The target was an XRE-family transcriptional regulator from Alphaproteobacteria, possibly a single domain of it. Its site combined an exposed strand with a neighbouring, largely hydrophobic helical surface. All structures and binding outcomes here were computed, and none was measured in an assay.

Target sequence: MTDIIRSPRNVGDAIRKIRLEKGLTQTELAARVNVRQATISKLESGEPATRLSTLFDVLMALDMDLHIMPKPNSTPDDTANFEDIY

Starting minibinder, 63 residues: SSKREYRIIIEADGNPVIEFDVDSEELIELFRELLESAAKKPSDLEKYSKLLRAFAKALEEAS

The binder's first strand paired with the target's strand from Asp65 to Lys71, while its two helices lay against the target around Phe56 and Met60. Each trial made substitutions in the reference, the best design up to that point.

## Trial 1

For valine in place of Ile8 and alanine in place of Ile18, the prediction was no change in affinity. The shorter side chains lost the target's Ile68 and Ala14, respectively. Binder Ile10 and Phe20 gained contact with target Val11, which may have compensated.

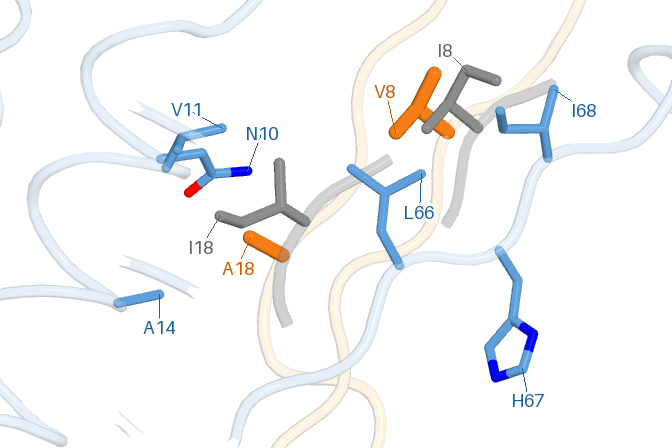
Valine in place of Ile8 and alanine in place of Ile18 (old side chains gray, new orange), with target Val11, Ala14, Leu66 and Ile68 in blue. Dashes in these pictures mark polar contacts in a single prediction; a bond that most other predictions lack is treated as absent in the text.

## Trial 2

Glycine in place of Tyr6 and methionine in place of Lys47 brought a predicted decline from the reference. Tyrosine had rested on target Pro70, which glycine only grazed, while methionine kept lysine's contact with target Met60. Glycine may also have loosened the binder's first strand.

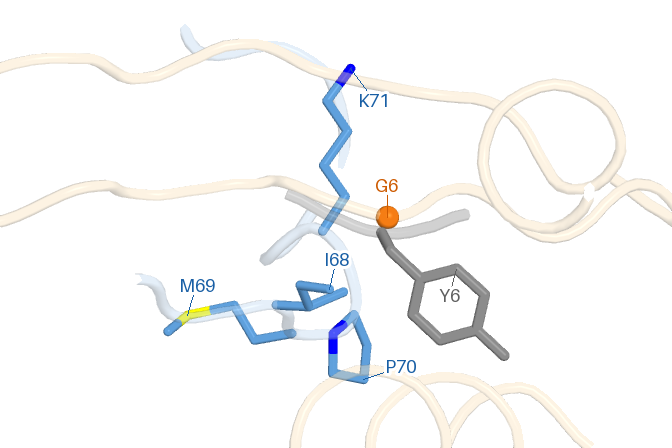
Glycine in place of Tyr6, with target Ile68 to Lys71.

## Trial 3

Leucine in place of Glu11 and glutamate in place of Lys40 probably left binding just as tight. Leucine removed a like-charge pairing with target Asp65 but gave up a hydrogen bond to target His67, perhaps an even trade. Binder position 40 had no lasting target contact either way.

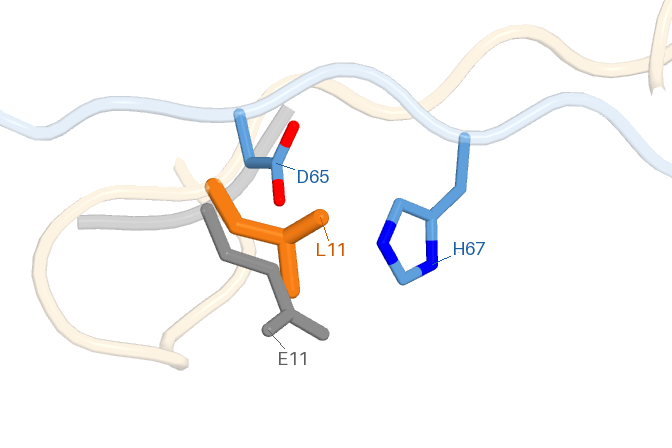
Leucine in place of Glu11, with target Asp65 and His67.

## Trial 4

Histidine in place of Glu11 and tryptophan in place of Asp21 reduced modelled binding. Histidine preserved the hydrogen bonds to target Asp65 and His67. Tryptophan still touched target Lys71 but could not replace aspartate's salt bridge to it, a plausible source of the loss.

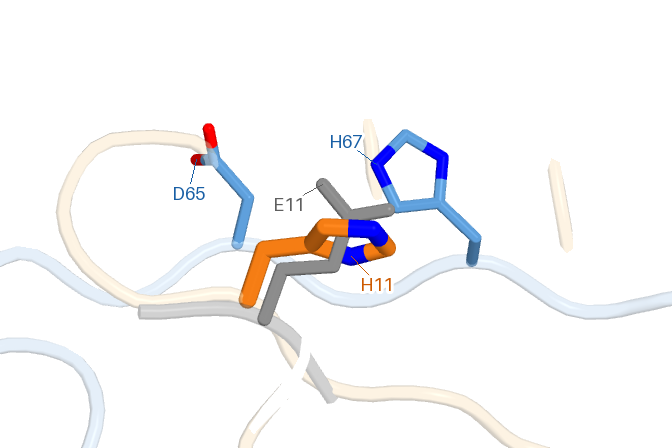
Histidine in place of Glu11, with target Asp65 and His67.

## Trial 5

With tryptophan in place of Glu26 and asparagine in place of Glu36, predicted affinity roughly equalled the reference's. The binder shifted, and position 26 in its first helix exchanged target Ile4 for Leu52 and Phe56, to no net benefit. Position 36 remained outside the interface.

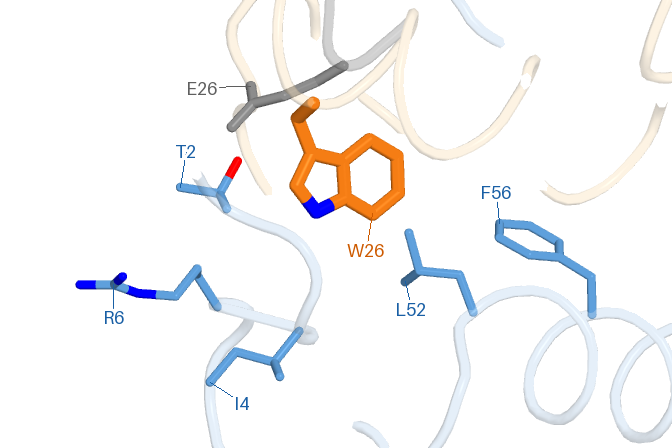
Tryptophan in place of Glu26, with target Ile4, Leu52 and Phe56.

## Trial 6

For lysine in place of Glu5 and aspartate in place of Tyr6, the prediction was a loss of affinity. Aspartate still met target Pro70, but position 5 lost its backbone hydrogen bond to target Lys71. Repulsion between the two lysines may have frayed this end of the strand pairing.

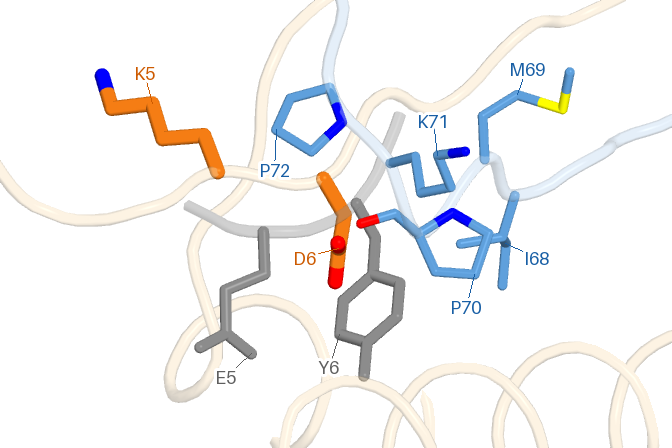
Lysine in place of Glu5 and aspartate in place of Tyr6, with target Ile68 to Pro72.

## Trial 7

Threonine in place of Ile10 and isoleucine in place of Glu11 produced a computed decline from the reference. The binder's pose moved, and position 11 lost its side-chain hydrogen bond to target His67. Threonine kept target Leu59 and Leu66 but lost Met64, and was perhaps too small and polar for that hydrophobic group.

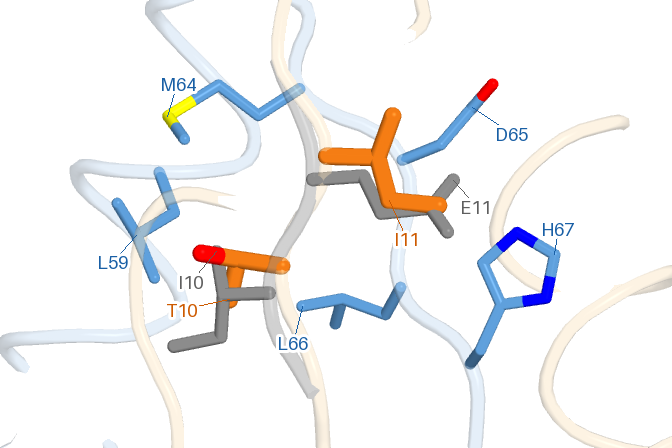
Threonine in place of Ile10 and isoleucine in place of Glu11, with target Leu59 and Met64 to His67.

## Trial 8

Glutamine in place of Arg4 and leucine in place of Ile8 were expected to leave binding about as tight. Glutamine, in a binder loop, traded an approach to the like-charged target Arg6 for hydrogen bonds to target Asn73 and the Lys71 backbone. Leucine retained target Leu66 and Ile68. The contacts did not explain why the new bonds brought no gain.

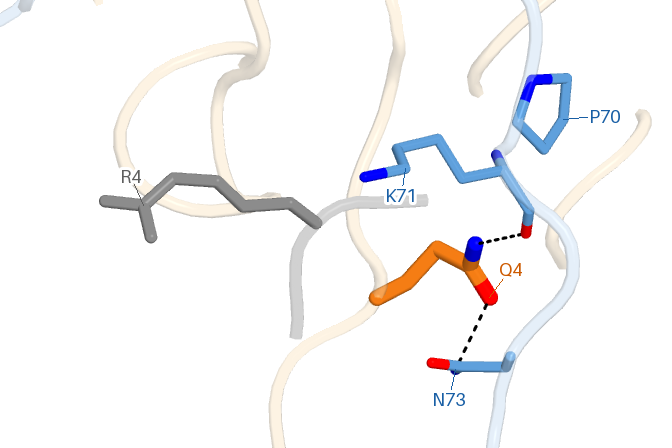
Glutamine in place of Arg4, the old binder overlaid on the new pose, with target Pro70, Lys71 and Asn73.

## Trial 9

Leucine in place of Ser37 and tyrosine in place of Leu51 boosted predicted binding. In the binder's first helix, position 37 exchanged a hydrogen bond to target Asp57 for packing against target Ser53 and Phe56. In its second helix, Leu51 had touched only target Leu66. Tyrosine also reached target Phe56, Leu59, Met60 and Asp65, and hydrogen-bonded to the Met64 backbone.

Fuller coverage of this hydrophobic surface probably helped, though neither substitution was tried alone. Both entered the reference.

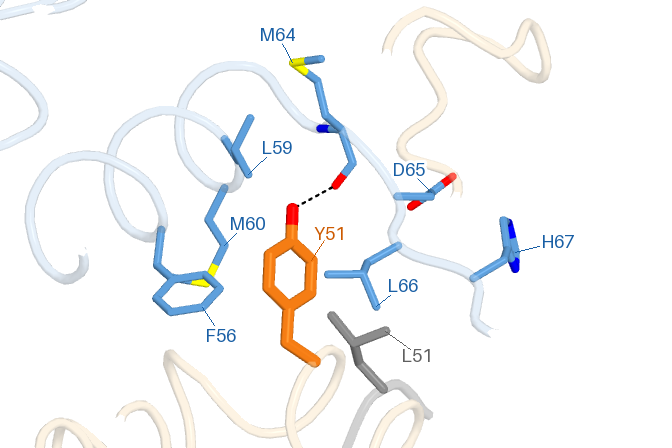
Tyrosine in place of Leu51, with target Phe56, Leu59, Met60 and Met64 to His67.

## Trial 10

With arginine in place of Glu5 and leucine in place of Ile10, modelled affinity trailed the reference's. Arginine kept the backbone bond to target Lys71 but set a positive side chain against it. Leucine exchanged target Met64 for Leu66. Either substitution could have been responsible.

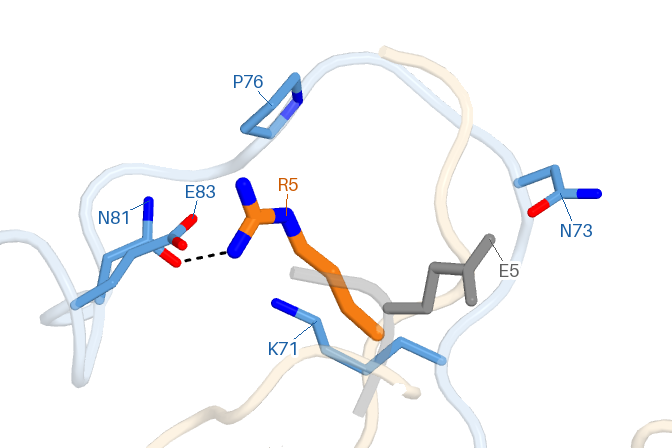
Arginine in place of Glu5, with target Lys71 and Asn73.

## Trial 11

For methionine in place of Leu37 and glutamine in place of Lys47, the prediction was a gain of affinity. Methionine kept target Ser53 and Phe56, glutamine settled against target Met60, which lysine had by then only brushed, and binder Glu33 gained target Phe56. Flexible, uncharged side chains may have fitted this helix more closely. Both were carried forward.

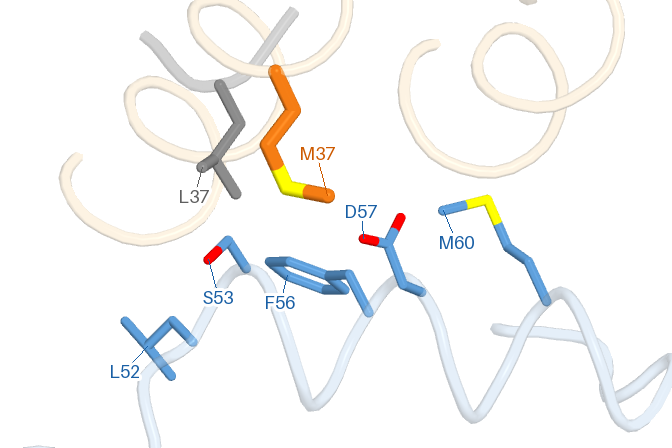
Methionine in place of Leu37, with target Leu52, Ser53, Phe56, Asp57 and Met60.

## Trial 12

Phenylalanine in place of Tyr6 and leucine in place of Ile10 gave a predicted decline from the reference. Phenylalanine kept target Ile68 and added Pro70. Leucine again lost target Met64, as had every replacement of Ile10, suggesting that isoleucine's shape mattered.

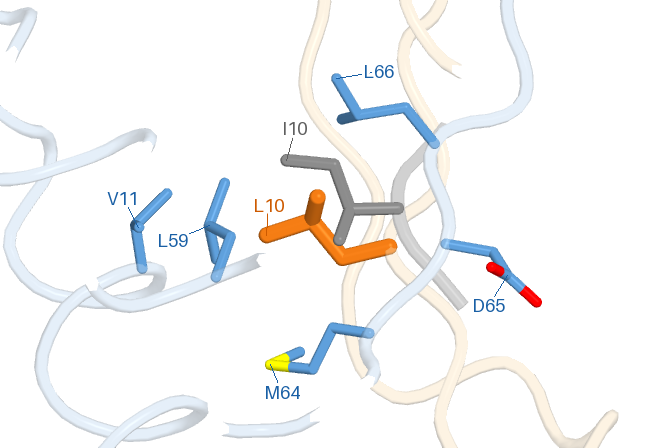
Leucine in place of Ile10, with target Leu59, Met64 and Leu66.

## Trial 13

Arginine in place of Glu5 and arginine in place of Lys41 probably left binding far weaker. Position 41, in a binder loop, kept its salt bridge to target Asp57. Arg5 again lay against target Lys71, and binder Leu30 lost target Phe56, but these changes hardly explained so large a drop.

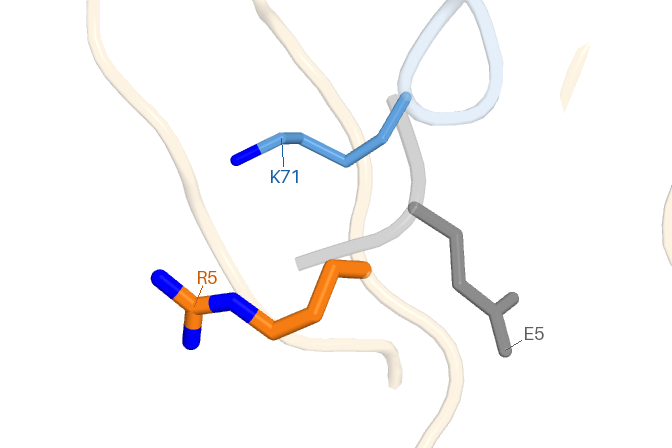
Arginine in place of Glu5, with target Lys71.

## Trial 14

Aspartate in place of Glu11 and phenylalanine in place of Tyr51 sharply reduced computed binding. Aspartate kept the hydrogen bonds to target Asp65 and His67. Phenylalanine preserved the ring's packing but, lacking a hydroxyl, lost the bond to the target's Met64 backbone. That bond was the likelier cause, although it was not isolated.

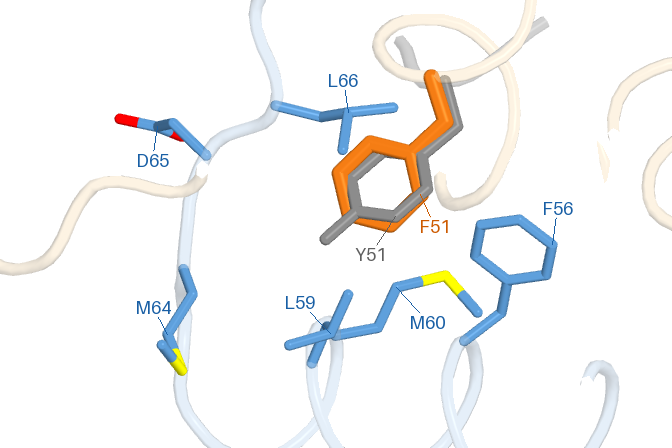
Phenylalanine in place of Tyr51, with target Phe56, Leu59, Met60 and Met64 to Leu66.

## Trial 15

With arginine in place of Glu5 and leucine in place of Glu11, predicted affinity fell far below the reference's. Both kept their backbone bonds, while leucine lost the hydrogen bond to target His67. Leucine had been tolerated in trial 3, on an earlier reference, so suspicion fell on a positive charge near target Lys71.

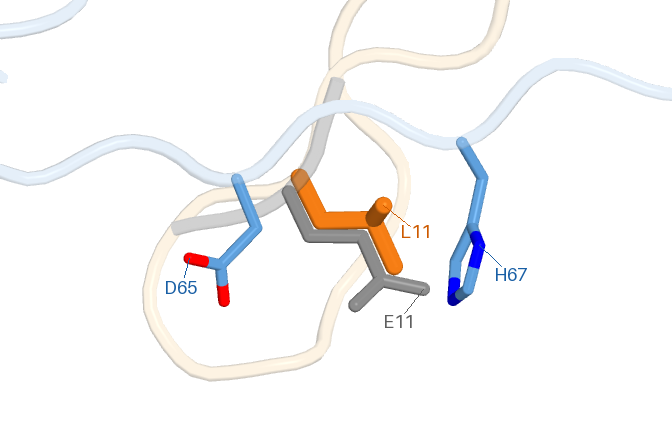
Leucine in place of Glu11, with target Asp65 and His67.

## Trial 16

For phenylalanine in place of Tyr6 and arginine in place of Lys41, the prediction was essentially unchanged affinity. Phenylalanine added target Pro70 to its Ile68 contact, while arginine lost the salt bridge to target Asp57. Their tolerance here pointed to leucine at binder position 10 and arginine at position 5 as the likelier liabilities in trials 12 and 13.

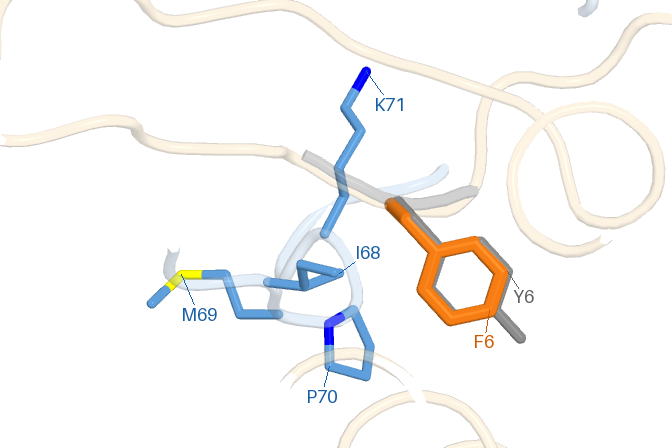
Phenylalanine in place of Tyr6, with target Ile68 to Lys71.

## The final design

The best design came from trial 11 and differed from the start by Met37, Gln47 and Tyr51. It was predicted to bind far better, with a confidently modelled interface.

Final sequence: SSKREYRIIIEADGNPVIEFDVDSEELIELFRELLEMAAKKPSDLEQYSKYLRAFAKALEEAS

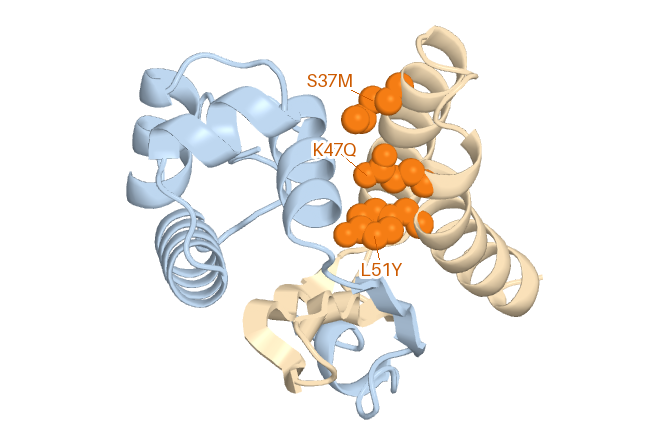
The final complex, target pale blue and binder pale orange, with side chains that differ from the start as orange spheres.

## What the target wanted

The predictions favored backbone pairing of binder positions 5, 7, 9 and 11 with the target's strand, together with close coverage of the target's Phe56, Leu59, Met60, Met64 and Leu66. That meant isoleucine at binder position 10, methionine at 37, glutamine at 47 and tyrosine at 51, whose hydroxyl reached the target backbone. They also favored an aromatic residue at binder position 6 and acidic residues at 5 and 21, near target Lys71, while position 8 accepted valine or leucine.

Though always tried in pairs, the substitutions to avoid appeared to be a positive charge at binder position 5, glycine or aspartate at 6, any loss of the target Met64 contact at 10, and removal of the hydroxyl at 51.